# Side-chain swaps in a minibinder against a ribonuclease HI family protein

The target is a ribonuclease HI family protein from a Chloroflexota bacterium.

Target sequence: MPEPEPAPPPAPSRLHRRILIYTDGAARGNPGPAGLGAILRDVETGEILAELATYLGVRTNNVAEWRAVEAALDEALRLGASHVDLRMDSELVARQIAGIYRVKHPDLKPIHARVMTQLASLGGYTVGHVPRELNKEADRLSNVAID

Starting binder sequence: DPEDAADRVRAAELAQDRGIELLLSSDEPFTLTIEIEQLRVDGLPAFYVTVRLNGRPLFFLIRAKDGELSIEERQ

Here is the predicted structure of the unmutated complex.
Amino acid sequence: MPEPEPAPPPAPSRLHRRILIYTDGAARGNPGPAGLGAILRDVETGEILAELATYLGVRTNNVAEWRAVEAALDEALRLGASHVDLRMDSELVARQIAGIYRVKHPDLKPIHARVMTQLASLGGYTVGHVPRELNKEADRLSNVAID
Amino acid sequence: DPEDAADRVRAAELAQDRGIELLLSSDEPFTLTIEIEQLRVDGLPAFYVTVRLNGRPLFFLIRAKDGELSIEERQ
């Protein structure tokens, strides 16, 4: 018998695609009309691979932030990422992803579970916080999604 | 395999939690990196997980058998 069959063959071009992801969520009120924003860049080339802006309806700020992470990871997986570097200006959400803070709110738990599944499917991931001035593009996209 | 995928999620979270427990010292800014390699030991799934917190690494071997995970820190 031939060797065990691996997973379906990877996309032919990039075995180690690394994607840098900036995410932000916005809400006008807490809760209020909310949007998510994300920008995805190829780490090696600097190319913008995707810009996301999605209206979420009426949500809390934290739900919007978490939905932005989920949407960005979904797109990164569609693009064939092997690794993601996930950056946000919400220290709370970054700590929750890292497992430093537990996620207890029932609105957030299902999103957290899906995000952890997305991250674990990768070869690796990095999560960290960035200052707000370095997250302006994701912030703009999250606000455009509301407008 | 759905069971391997579920074990991979559990392994990543277990290693991440153990790394935070062992390495976190304050509420200062952090960068957490996780690398996951799946392998087989005696025909069963196992996961070698590297956890880096602010550049400080820990290495874990996690073995899955009958829905149970064991975790062992490696050098």

All structures and binding effects described here are computed, and confirming them would take experiments.

## F to W at position 30

Problem: The binder's loop residue F30 nestles among target A94, R95, A98, I100 and V127. How does a swap to W fare?

Solution: The modelled interface deteriorates sharply. W30 keeps those partners and hydrogen-bonds to target E91, but binder E13 leaves target M116 and binder D27 loses its backbone bond to target R95. The larger ring may shift the binder.

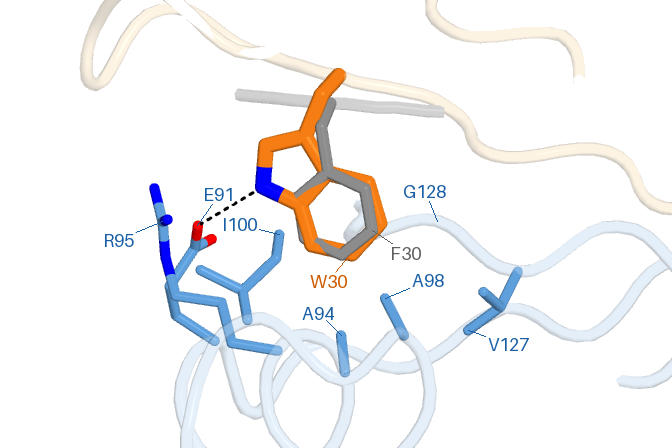
F to W at position 30, with the old side chain gray, the new one orange, and target residues including E91, R95 and I100 blue. Only one of the repeated predictions is pictured each time, with dashes for its possible hydrogen bonds; some don't hold up in repeat predictions, and the text doesn't count them.

## A to R at position 12

Problem: A12, in the binder's first helix, only grazes target A120. What follows a swap to R?

Solution: The mutant underperforms in silico. R12 reaches target M116, A120 and Y125, while binder E13 loses M116. Placing a charge against this mostly nonpolar patch may cost more than the contacts return.

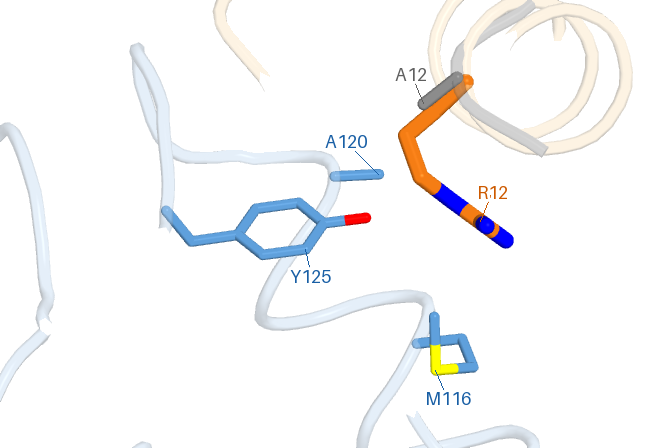
A to R at position 12 near target M116, A120 and Y125, with the old binder overlaid on the new pose.

## L to A at position 32

Problem: L32, on the binder's first strand, rests against target A98 and V127 and pairs with the V127 backbone. What does A do here?

Solution: It is predicted to impair binding severely. The backbone bond survives, but the side-chain packing disappears, probably leaving a hydrophobic gap. Binder I20 gains target G99, while binder Q16 and I36 lose their packing against the target.

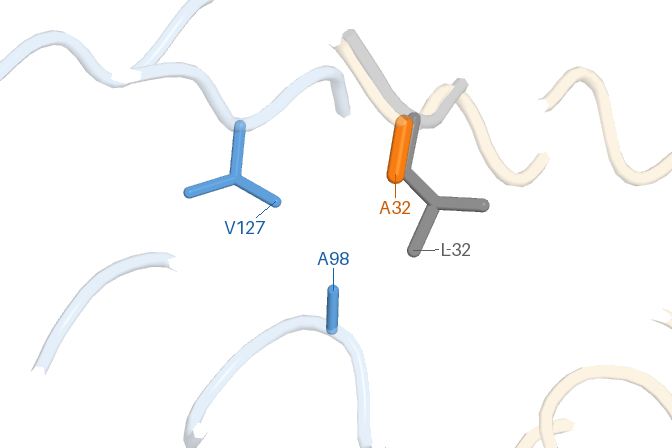
L to A at position 32, with target A98 and V127.

## R to M at position 8

Problem: The binder's helical R8 hydrogen-bonds to the target backbone at A120 and L122. How does M compare?

Solution: This mutant is far inferior by the score. M8 lies against target A120, which binder I36 no longer touches. Methionine cannot donate hydrogen bonds to backbone carbonyls, a likely source of the loss.

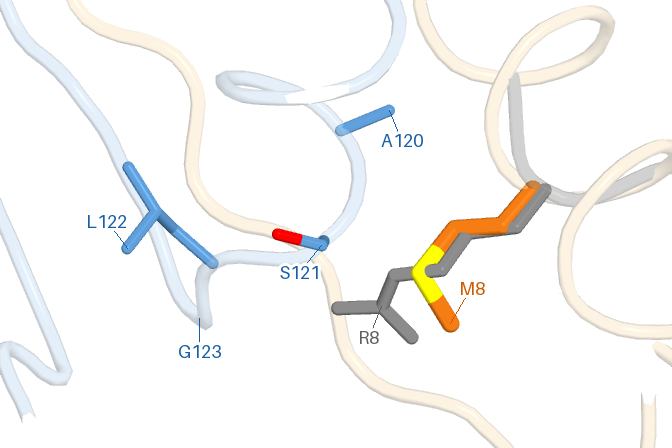
R to M at position 8, beside target A120 through G123.

## E to D at position 35

Problem: E35, on the binder's first strand, hydrogen-bonds to target H83. What comes of shortening it to D?

Solution: The swap is predicted to be tolerated, with no clear gain, so the parent sequence keeps E35. D35 also bonds to target H83, suggesting that either acid can reach it.

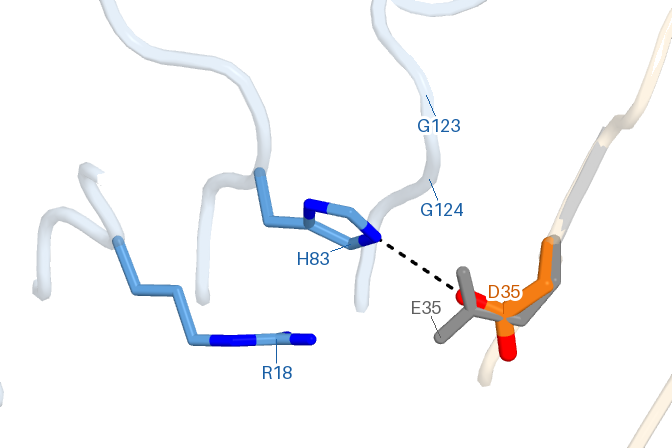
E to D at position 35, near target R18 and H83.

## I to W at position 34

Problem: The binder's strand residue I34 meets target Y125 through both packing and backbone hydrogen bonding. What happens with W?

Solution: The mutant underperforms badly in silico. No reliable bound arrangement emerges, so its contacts are unknown. The indole may be too bulky to fit beside the paired strands.

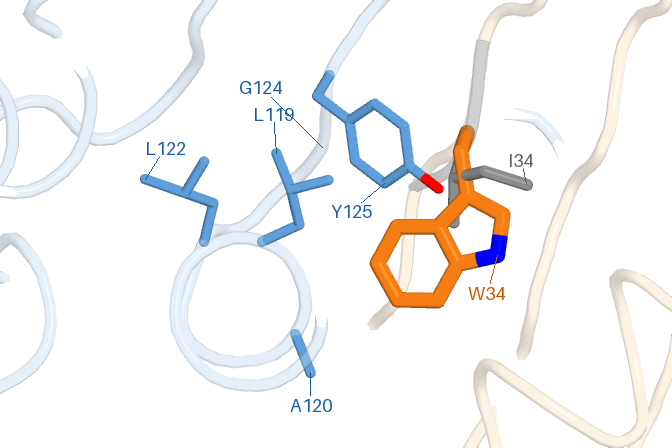
I to W at position 34, with target L119, A120 and Y125.

## L to F at position 24

Problem: L24, in a binder loop, leans on target I100. How does a swap to F turn out?

Solution: The modelled interface improves, and this mutant becomes the parent sequence. F24 still meets target I100, although binder D27 loses its backbone bond to target R95. The broad ring may cover the nonpolar isoleucine more fully.

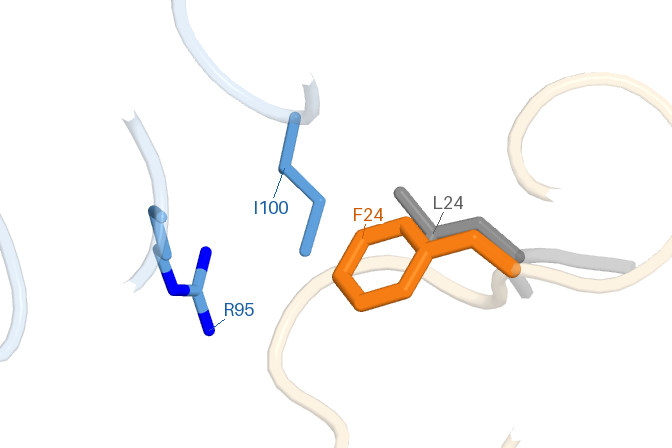
L to F at position 24, beside target R95 and I100.

## L to N at position 32

Problem: Binder L32 pairs with target V127 and sets its side chain against that residue and A98. What is the effect of N, similar in size but polar?

Solution: It is predicted to be highly damaging. The binder cannot be placed with confidence. Together with the alanine mutant, this suggests that the site needs a side chain both sizeable and hydrophobic.

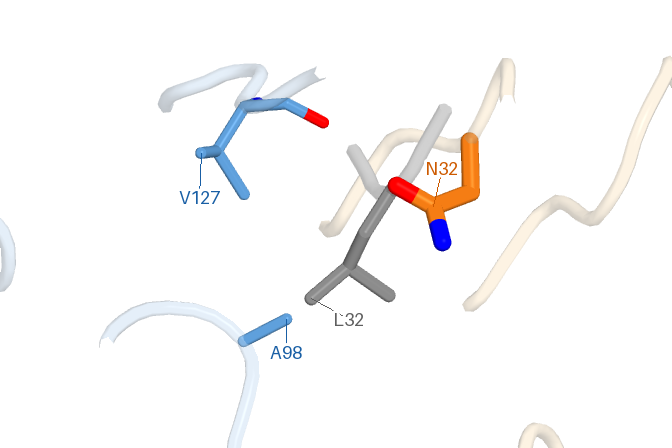
L to N at position 32 near target A98 and V127, with the mutant overlaid on the earlier pose.

## F to E at position 30

Problem: The ring of binder F30 touches target R95 as well as the nonpolar A94, A98, I100 and V127. How does the acidic E fare?

Solution: By the score, the mutant is far inferior. E30 merely brushes target V127 and G128. Binder T33 trades its hydrogen bond with target T126 for packing, and binder E13 loses target M116. A carboxylate seems ill suited to this largely hydrophobic surface, despite the nearby arginine.

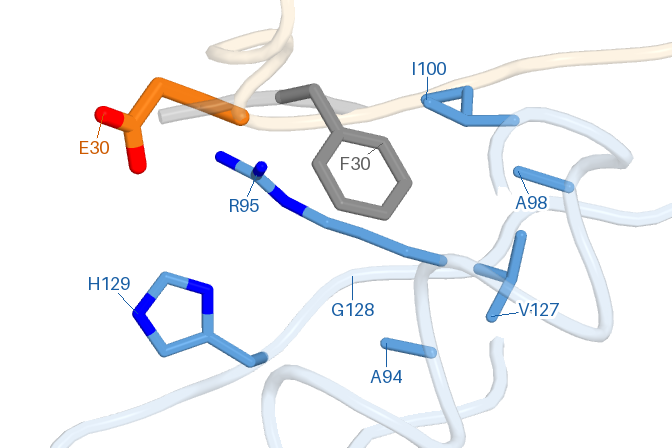
F to E at position 30, with target R95, A98, V127 and G128.

## I to K at position 36

Problem: The binder's strand residue I36 contacts target A120 and pairs with the backbone of target G123. What does K bring?

Solution: The modelled interface deteriorates greatly. K36 keeps the pairing and bonds to the target backbone at A120 and L122, but binder R8 loses those same bonds and binder E13 leaves target M116. Lysine appears to displace the arginine while giving up isoleucine's packing.

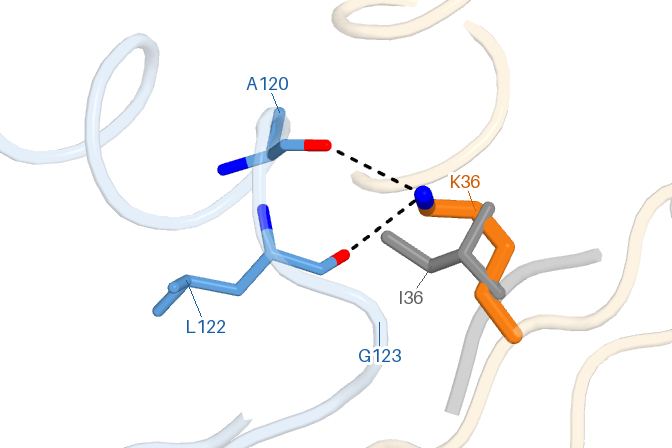
I to K at position 36, beside target A120, L122 and G123.

## R to F at position 8

Problem: Binder R8 donates hydrogen bonds to the backbone of target A120 and L122. What if the aromatic F takes its place?

Solution: The swap is predicted to impair binding strongly. F8 rests on target A120 and binder E35 gains a salt bridge to target R18, but binder E13, F30 and I36 all lose packing. As with methionine, nonpolar contact seems a poor substitute for the hydrogen bonds.

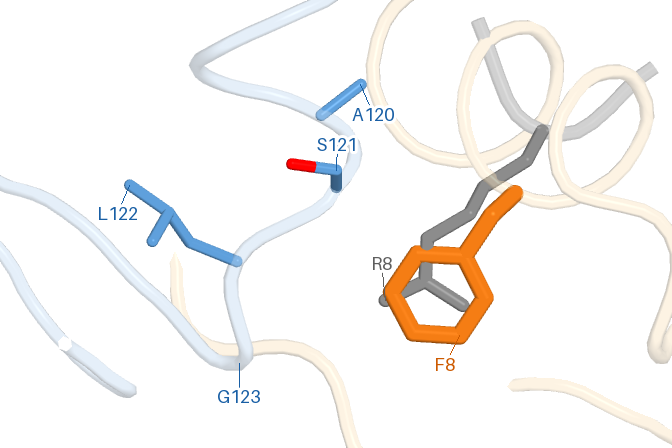
R to F at position 8, near target A120 through G123.

## F to L at position 30

Problem: Binder F30 spans target A94, R95, A98, I100 and V127. How does the smaller hydrophobe L compare?

Solution: It underperforms by a wide margin in silico. L30 loses target V127, keeps the other partners and adds a backbone bond to target H129. Given the results for W and E, the site probably favors the particular size and flat shape of a phenyl ring.

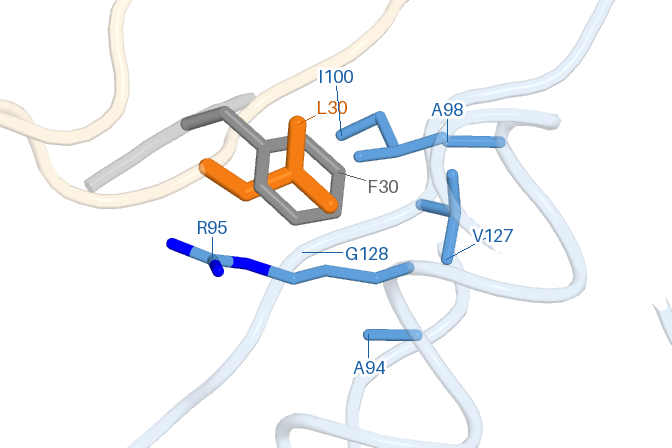
F to L at position 30, among target A94, R95, A98, I100 and V127.

## I to Y at position 36

Problem: Binder I36 sits against target A120, with its backbone bonded to target G123. What results from a swap to Y?

Solution: The swap is predicted to be very damaging. Y36 keeps the backbone pairing, contacts target A120 and L122, and hydrogen-bonds to their backbones and that of L119. However, binder E13 loses target M116 and binder F30 loses target V127. Accommodating the ring may disturb the fit elsewhere.

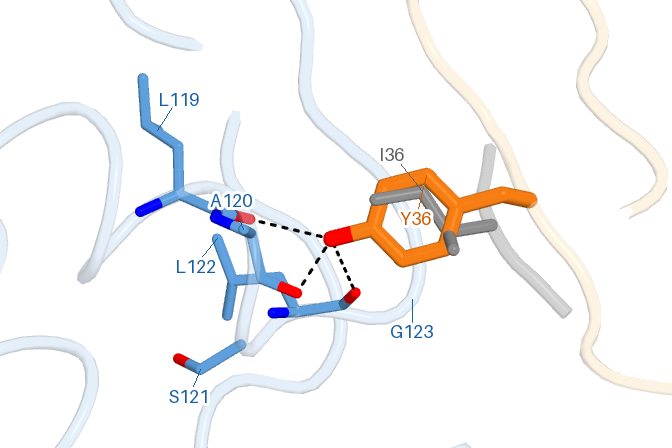
I to Y at position 36, with target L119 through G123.

## S to G at position 26

Problem: The binder's loop residue S26 has no lasting contact with the target. What does a swap to G do?

Solution: The mutant outperforms the parent sequence in silico, so G26 is carried forward with F24. G26 only skims target R95, which hardly explains the gain. Glycine may let the loop adopt a less strained shape.

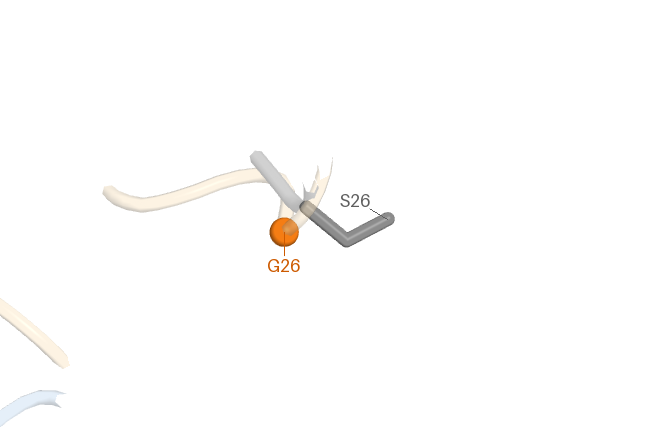
S to G at position 26, with no target residue near enough to draw.

## I to V at position 34

Problem: Binder I34 lies against target Y125 and bonds to its backbone. How does the shorter V perform?

Solution: The mutant is about level by the score, and I34 stays. V34 preserves both interactions. A compact, branched hydrophobe seems sufficient where tryptophan is probably too large.

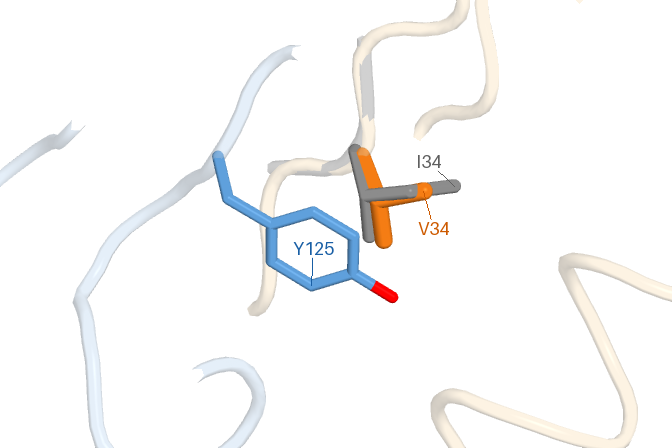
I to V at position 34, beside target Y125.

## S to R at position 25

Problem: S25, in the binder's loop, makes no persistent target contact. What changes with the long, charged R?

Solution: The modelled interface is essentially unchanged, and the parent sequence retains S25. R25 finds no stable partner on the target either, which probably explains the neutral result.

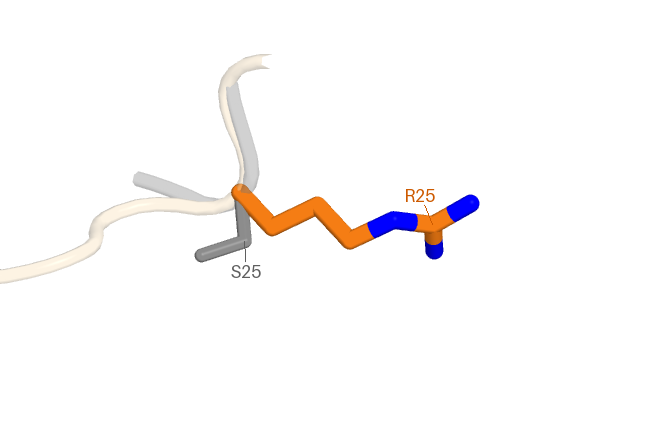
S to R at position 25, with no target residue close enough to show.

## I to T at position 36

Problem: Binder I36 touches target A120 and pairs with target G123. What about T, also branched but smaller and polar?

Solution: It is predicted to impair binding. T36 holds the backbone bond but loses target A120, and binder E13 loses target M116. Alongside K and Y, this points to a need for compact hydrophobic packing.

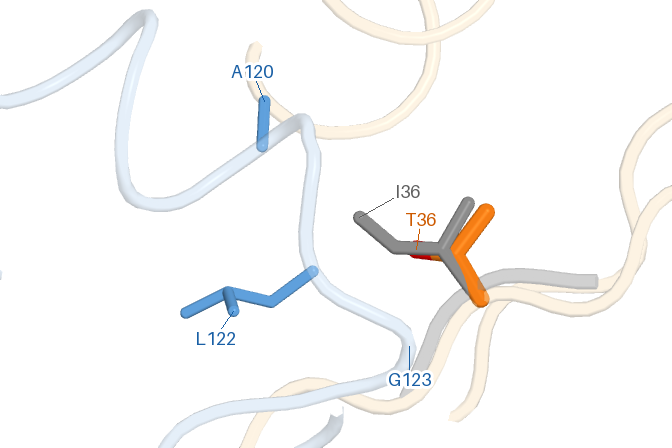
I to T at position 36, near target A120, L122 and G123.

## L to F at position 24 with S to G at position 26

The best design carries these two swaps. It is superior to the start by the score, and its interface is predicted with confidence.

Final binder sequence: DPEDAADRVRAAELAQDRGIELLFSGDEPFTLTIEIEQLRVDGLPAFYVTVRLNGRPLFFLIRAKDGELSIEERQ

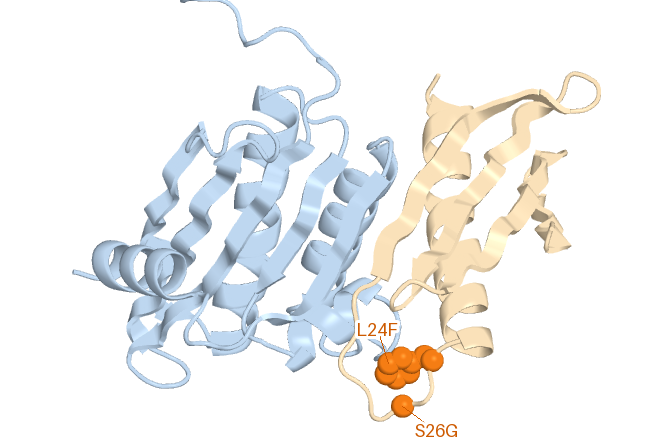
The final complex, with the target pale blue, the binder pale orange and the swapped positions 24 and 26 as orange spheres.

## What this target wants from a binder

The predictions favor a binder strand whose positions 32, 34 and 36 pair with the target backbone at V127, Y125 and G123. Their side chains do best when hydrophobic and moderate in size: L at 32, I or V at 34, and I at 36. Either E or D at binder position 35 can bond to target H83.

In the binder's loop, the models prefer F30 against target A94, R95, A98 and I100, F24 against target I100, and glycine at 26. In the helix, they favor R8 for its hydrogen bonds to the target backbone at A120 and L122. Binder V9, E13, Q16, I20 and T33 also contact the target, but no swap tests them.

The predictions argue against nonpolar replacements at binder position 8, arginine at 12, departures from phenylalanine at 30, small or polar residues at 32 and 36, and large rings at 34 and 36. Extra contacts alone are a poor guide, since several mutants gain them locally while the modelled interface as a whole deteriorates.